# Minibinder variants against a Xylariales serine hydrolase

The target is a serine hydrolase domain-containing protein from Xylariales.

Target sequence: MASGGQPAATVPSKPDKKTASIPKDKKELKILMLHGYTQSGPLFSAKTKALNKLLIKALAPAPLNLYPTLIFPSGPHRLRPSDIPGYVPPEDPSLEDGDEDELDNWSWFRKDEASGLYRGIEDGMRVIASTIREAGGVDGVLGFSQGGCMAALPLKFGVIYSGFYATPANLQWLYDPAIATPTLHFLGGLDTVVEEKRSQALFERCRDPMVLTHPGGHYVPVARDWVMPLVGWLRQRCLEAA

Starting binder: MTKEDIKNFKKFLLDSLSLKMGVYGGELEYDEDAEDNKTEEELERLYNFNAREKKKVLKMTDEQLKEAYKKAVAQQ

In silico complex, binder last:
Amino acid sequence: MASGGQPAATVPSKPDKKTASIPKDKKELKILMLHGYTQSGPLFSAKTKALNKLLIKALAPAPLNLYPTLIFPSGPHRLRPSDIPGYVPPEDPSLEDGDEDELDNWSWFRKDEASGLYRGIEDGMRVIASTIREAGGVDGVLGFSQGGCMAALPLKFGVIYSGFYATPANLQWLYDPAIATPTLHFLGGLDTVVEEKRSQALFERCRDPMVLTHPGGHYVPVARDWVMPLVGWLRQRCLEAA
Amino acid sequence: MTKEDIKNFKKFLLDSLSLKMGVYGGELEYDEDAEDNKTEEELERLYNFNAREKKKVLKMTDEQLKEAYKKAVAQQ
Repeated sequence: MASGGQPAATVPSKPDKKTASIPKDKKELKILMLHGYTQSGPLFSAKTKALNKLLIKALAPAPLNLYPTLIFPSGPHRLRPSDIPGYVPPEDPSLEDGDEDELDNWSWFRKDEASGLYRGIEDGMRVIASTIREAGGVDGVLGFSQGGCMAALPLKFGVIYSGFYATPANLQWLYDPAIATPTLHFLGGLDTVVEEKRSQALFERCRDPMVLTHPGGHYVPVARDWVMPLVGWLRQRCLEAA
Repeated sequence: MTKEDIKNFKKFLLDSLSLKMGVYGGELEYDEDAEDNKTEEELERLYNFNAREKKKVLKMTDEQLKEAYKKAVAQQ
């Protein structure tokens, strides 16, 4: 870890290498990765790098012979600084700078306070649909928070961290019929942002949910002890489909 | 909201900003399969913004944290 007092970190160079090819003896397993409110695809990719490494190791051996390909779209709605939890406007407006117009904070939709509608969710769904189409289909989805709300998709599996059910009346078609996709739900025991009852409303609308609670707050736990239950669950889903 | 809840929410805000600072500062690599990466100047601007926001969160009062919590829950 960097010691205290380190100046601003060096900006990384843009990689110029093409993406690695899938090993020829493996079949690709495509997983759509849906980030949370205020995040982006690249940020979610960085957060889940350790999880990806464990999946690669767990899925490669016989009999599965799979290679996971994680696909990280960003939500279509750029957020302003005032949309970010914890934002404090400067007391002197002349101290604001213009780089907030270029912030890397995105969402799949925004909740409209007056109507309760999830504004822009159609564009969020459109980005997801085009991402799936451009990938030639996906096998499953993993969603965090708002991305977990977006993860009610007819796929081979769904993994949902701190997800919640969409309350607007015009979105209830997502849950009727109940979600047939097998799902694994992770809840945070200390999560104050998405409380358990909101996640419960989602998994009660799933036909085949499994629910695990980790001891942390509102995040995707990437420590080995919390990735290995996902690995075990996912291996079983893949073996049953084989 | 209990005193412990406020502490956990403040930690949530700080951890989110620290993750972004790690990515934009080059401590964590972008996914090479992701769409177009940002320039060095863009990454530095993003890092500096998140560093300033982290300093602001460190100074927030319990009342400010409670208000930020209400806004966070409303959007999730």

All structures and binding changes here are computed predictions, not measurements.

Trial 1. D31F+F49I+Q76K alters the starting binder, the first baseline. Its loop residues Asp31 and Gln76 hydrogen-bond to target Ser45 and Ser145 respectively, and Phe49 in helix 2 rests against target Pro81, Glu100 and Leu103. Due to these mutations, the predicted interaction is severely undermined. No reliable pose emerges. Losing polar bonds or aromatic packing could be responsible, but the effects cannot be separated.

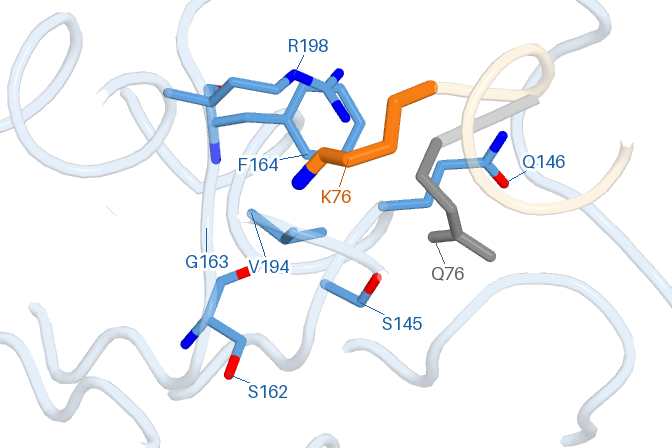
Q76K laid onto the baseline pose near target Ser145 and Arg198, with the old side chain gray, the new one orange and target residues blue. Each close-up shows one of several predicted models, with close polar atoms joined by dashes; the text goes by what most predictions agree on, which may be fewer bonds.

Trial 2. Tyr69 in binder helix 3 touches target Thr192 and hydrogen-bonds to its backbone. Consider Y69H, which is predicted to worsen binding. His69 keeps both contacts and adds another hydrogen bond to Thr192, but the binder shifts, and its Phe12, Val23 and Tyr30 leave target Val193, Leu43 and Pro42. The lost packing probably outweighs the gain.

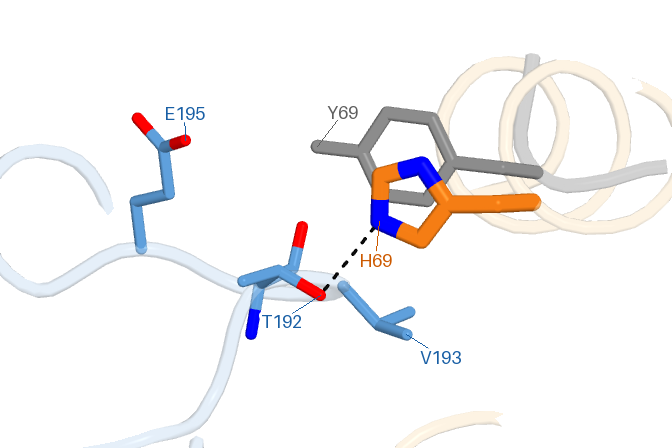
Y69H beside target Thr192, Val193 and Glu195.

Trial 3. K56R replaces a lysine in binder helix 2 that hydrogen-bonds to the backbone of target Val88. The variant's modelled grip is far looser than before. It cannot be placed with confidence, and since arginine keeps the charge and can donate similar bonds, the contacts offer no explanation.

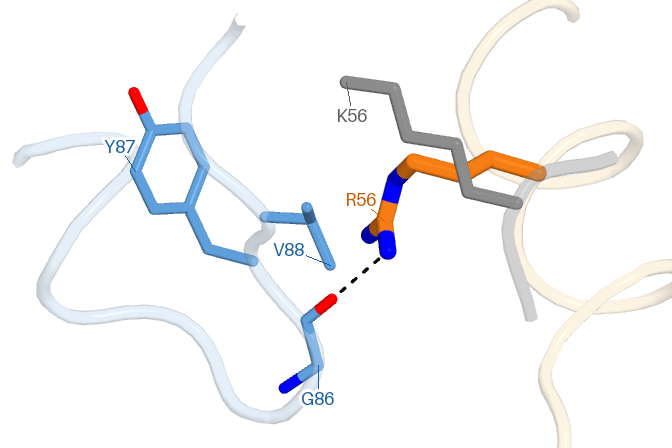
K56R beside target Gly86, Tyr87 and Val88.

Trial 4. F12Q+D33Y+Y47I changes binder Phe12 in helix 1, which lies against target Val193 and His218, and loop Asp33, which touches target Thr19. Tyr47 in helix 2 has no lasting contact. Due to this combination, the computed interaction is greatly weakened, and the pose is uncertain. Making a hydrophobic contact polar at position 12 is one plausible cause.

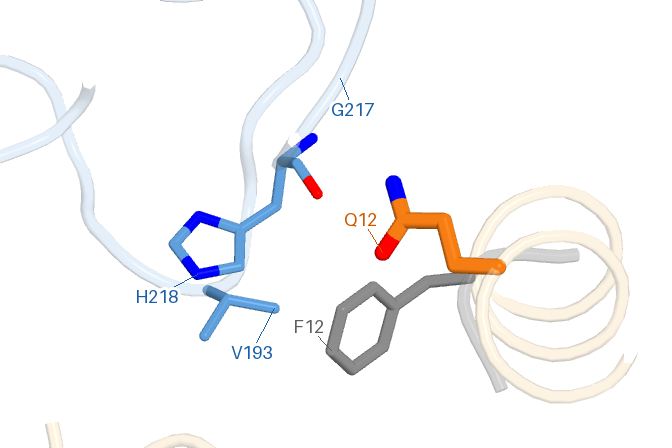
F12Q beside target Val193 and His218.

Trial 5. Binder Asp5 in helix 1 touches target Thr192. In helix 2, Glu40 grazes target Ser13 and Leu46 sits against target Leu103 and Asp104. Consider D5Y+E40F+L46Y, which is expected to worsen binding. Tyr46 keeps its neighbors and hydrogen-bonds to the target's Glu102 backbone, but Tyr5 and Phe40 find no stable partner. The binder moves, gaining contact with target Ile84 and Tyr87 while losing some at Pro42 and Ser45, apparently a poor trade.

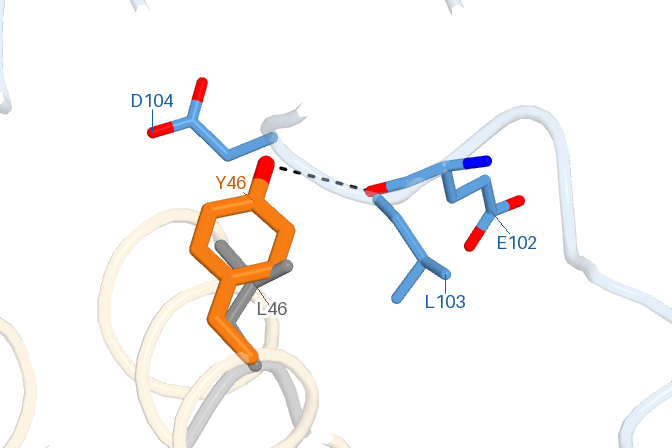
L46Y beside target Glu102, Leu103 and Asp104.

Trial 6. N37D+F49S+R52E changes binder loop Asn37, which skims target Lys14 and Pro15, and two helix 2 residues: Phe49, against target Pro81, Glu100 and Leu103, and Arg52, salt-bridged to target Asp97. The variant's predicted grip is much looser, with no dependable pose. Removing the ring and placing a negative charge near Asp97 may both contribute.

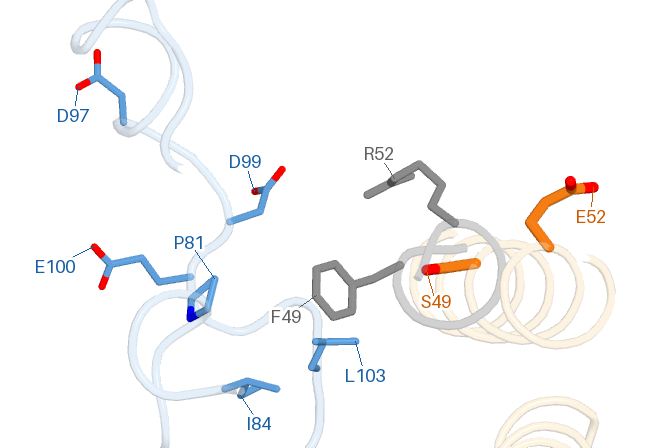
F49S+R52E near target Pro81, Asp97 and Leu103.

Trial 7. L43F+A68I+Q76R enlarges binder Leu43 in helix 2, which brushes target Val11, and Ala68 in helix 3, which brushes target Pro85 and Gly86. It also replaces Gln76, bonded to target Ser145 and Arg198. Due to these mutations, the modelled interaction is badly undermined. The new contacts are unresolved, though crowding by any of the larger side chains is conceivable.

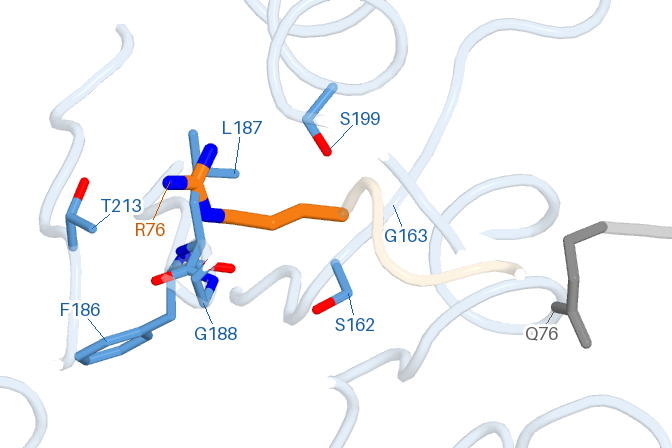
Q76R laid onto the baseline pose near target Ser162, Phe186 and Ser199.

Trial 8. Binder loop residue Asp36 has no persistent target contact. Consider D36L, which sharply worsens predicted binding. The variant has no trustworthy placement, and no lost contact accounts for the result.

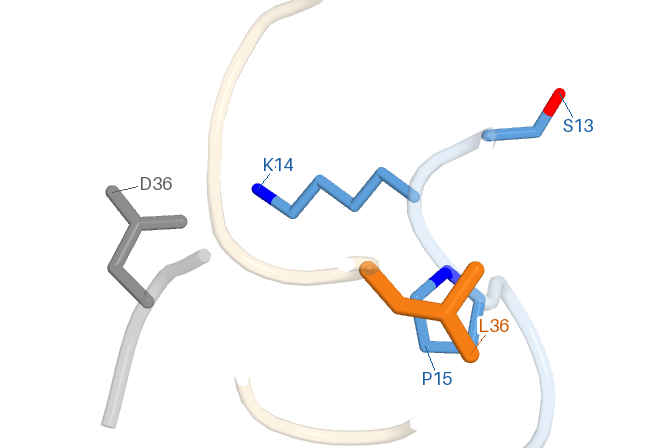
D36L laid onto the baseline pose near target Ser13, Lys14 and Pro15.

Trial 9. R52M replaces only the helix 2 arginine that pairs with target Asp97. The variant's computed grip is far looser, and its position is uncertain. Methionine is long but uncharged, so the salt bridge probably matters, in line with trial 6.

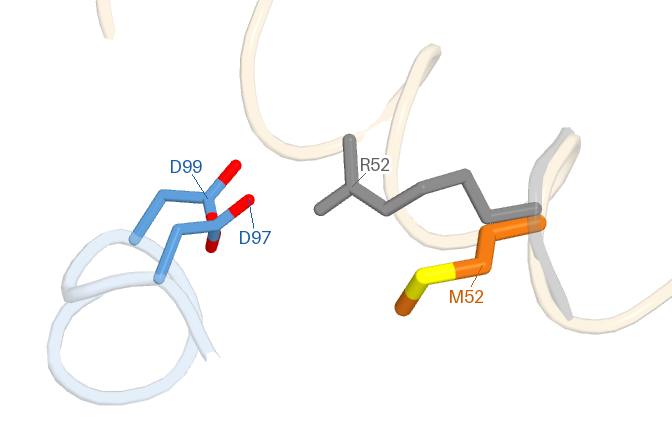
R52M laid onto the baseline pose near target Asp97 and Asp99.

Trial 10. E32Y replaces a binder loop glutamate in faint contact with target Pro15. Due to E32Y, the predicted interaction is strongly undermined. No clear pose results, and so marginal a contact does not explain the drop.

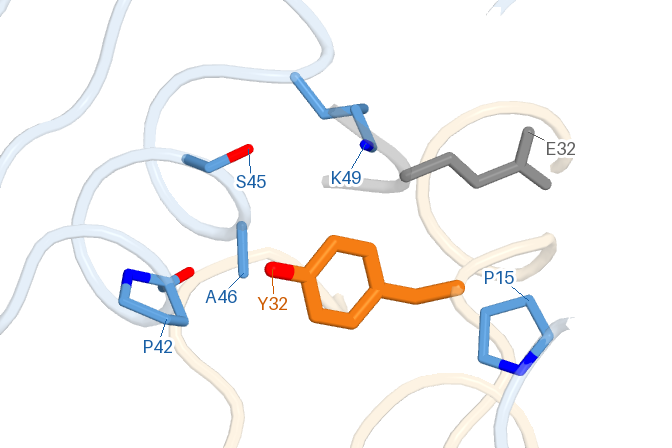
E32Y laid onto the baseline pose near target Pro15, Pro42 and Lys49.

Trial 11. Ala72 in binder helix 3 nestles against target Pro85. Consider A72V, which is expected to worsen binding greatly. The complex cannot be modelled reliably. Branched valine may be too bulky here, and it also favors helices less than alanine does.

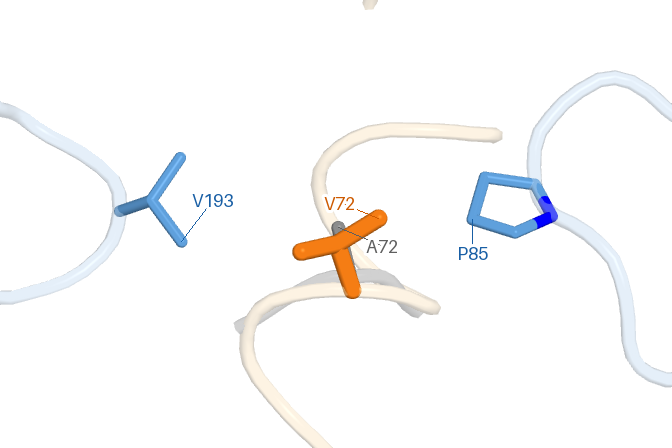
A72V beside target Pro85 and Val193.

Trial 12. Y69R, still made on the starting binder, replaces the helix 3 tyrosine that contacts target Thr192. The variant's predicted grip is far tighter than before, and it becomes the baseline. Arg69 keeps the hydrogen bond to the Thr192 backbone and adds a salt bridge with target Glu195. Binder Asn8 also meets target Leu190, and binder Phe49 reaches target Ile84 and Tyr87. The likely advantage is a long, positive side chain serving two partners, which neither tyrosine nor histidine achieves.

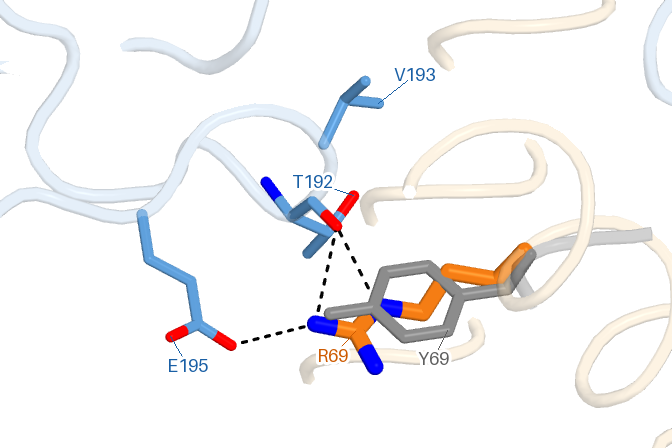
Y69R beside target Thr192, Val193 and Glu195.

Trial 13. K56R, now alongside Arg69, again replaces the binder lysine bonded to the target's Val88 backbone. With this mutation, the computed interaction is essentially undisturbed, and the baseline stays. Arg56 leans on Val88 without the hydrogen bond, and contacts gained by helix 3 may compensate. The contrast with trial 3 suggests that Arg69 makes the interface more tolerant.

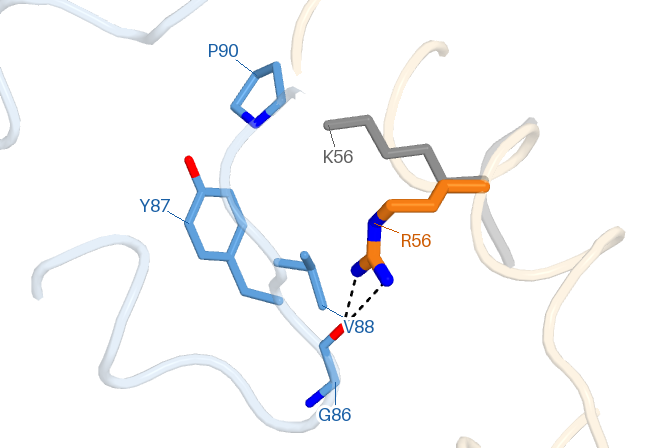
K56R beside target Tyr87, Val88 and Pro90.

Trial 14. In the baseline, loop Asp36 grazes target Pro42, while in helix 2 Glu53 touches target Tyr87 and Lys56 bonds to target Val88. Consider D36L+E53Q+K56R, which is predicted to improve binding and becomes the baseline. Leu36 settles against Pro42, and Gln53 and Arg56 both hydrogen-bond to the Val88 backbone. Arg56 also touches target Pro90 and salt-bridges target Asp97. Glutamine can donate a hydrogen bond where glutamate cannot, which may help, but E53Q is never tried alone and the gain belongs to the combination.

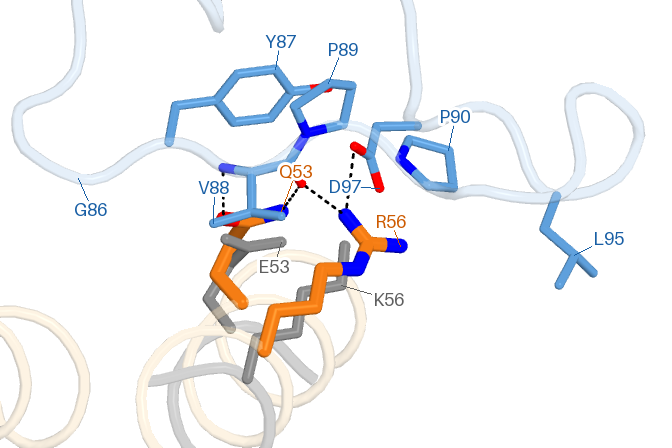
E53Q+K56R beside target Tyr87, Val88, Pro90 and Asp97.

Trial 15. L46G removes the helix 2 side chain lying against target Leu103 and Asp104. The variant's modelled grip is far looser. Gly46 holds no contact, the binder shifts, and its Leu19 and Lys20 lose contacts with target Leu43, Lys47 and Thr38. Lost packing and a more flexible helix are the likely causes.

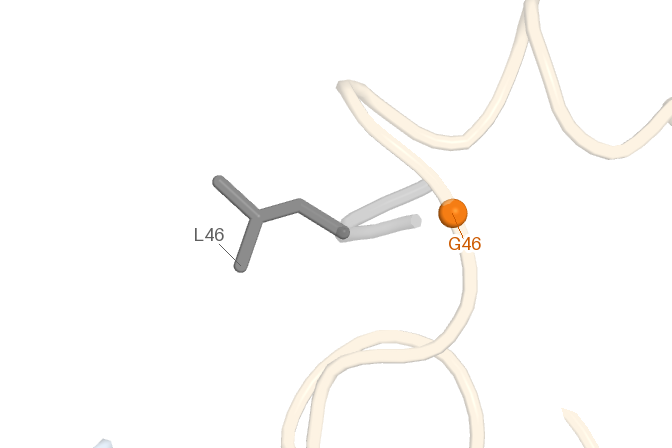
L46G, with the old binder laid onto the new pose.

Trial 16. F12G+L36Y+Q76W changes binder Phe12, against target Val193 and His218; Leu36, against target Pro42; and terminal Gln76, bonded to target Ser145 and Arg198. Due to these mutations, the predicted interaction is undermined. Tyr36 adds a hydrogen bond to target Asp104, Trp76 exchanges polar bonds for packing with target Phe164, Val193 and Val194, and Gly12 has no stable partner. The gains probably fail to offset the missing ring and bonds.

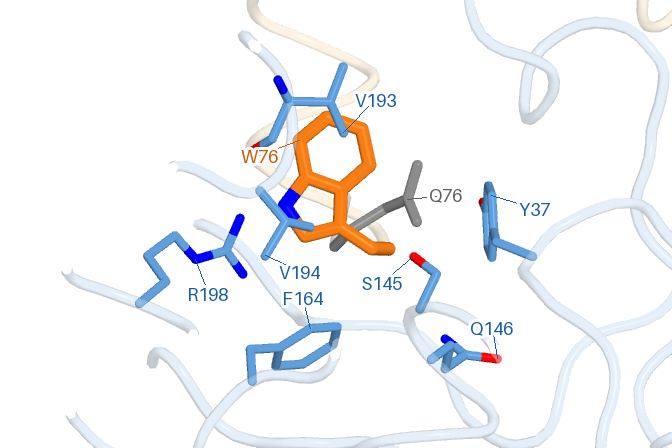
Q76W among target Ser145, Phe164, Val193 and Val194.

Trial 17. Binder loop residues Asp33 and Ala34 touch target Lys18 and Pro42, and Lys71 in helix 3 bonds to the target's Ser82 backbone. Consider D33E+A34L+K71Q, which leaves predicted binding about the same and is not kept. Glu33 moves to target Lys17, Leu34 adds target Phe72, and Gln71 adds target Pro85. Meanwhile binder Asp31 leaves Phe72, so contacts seem to be redistributed without net benefit.

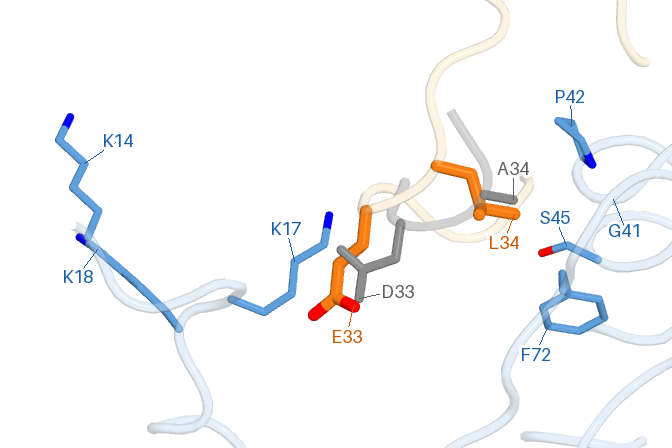
D33E+A34L near target Lys17, Pro42 and Phe72.

The best design is that of trial 14, carrying D36L+E53Q+K56R+Y69R. It has a confidently modelled interface and is predicted to bind far better than the start.

Final binder: MTKEDIKNFKKFLLDSLSLKMGVYGGELEYDEDAELNKTEEELERLYNFNARQKKRVLKMTDEQLKEARKKAVAQQ

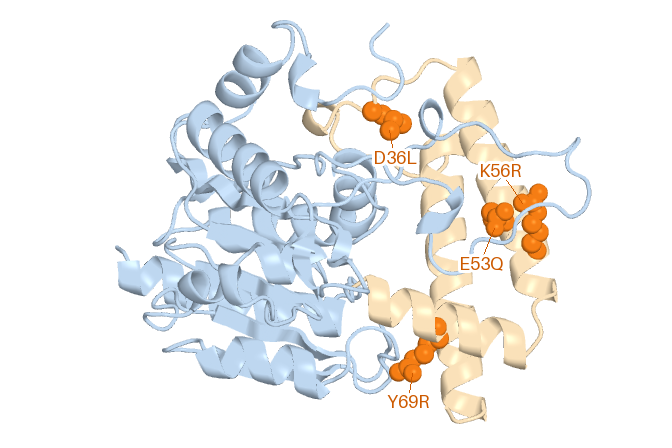
The final complex, with the target pale blue, the binder pale orange and side chains that differ from the start as orange spheres.

The predictions favor positive side chains facing the target's acidic residues. The clearest cases are binder Arg69, which spans target Thr192 and Glu195, and binder Arg52, which pairs with target Asp97. They also favor hydrogen-bond donors at binder positions 53 and 56 for the target's Val88 backbone, together with Leu36 against target Pro42. That set is favored only as a group alongside Arg69, since D36L and K56R each sharply weaken predicted binding of the starting design.

For packing, they favor binder Leu46 against target Leu103 and a small Ala72 against target Pro85. Aromatic rings at binder positions 12 and 49 and a polar Gln76 near target Ser145 also look worth keeping, though that evidence comes only from combined mutations. The predictions disfavor glycine at binder position 46, loss of the positive charge at 52, histidine at 69, valine at 72 and tyrosine at 32.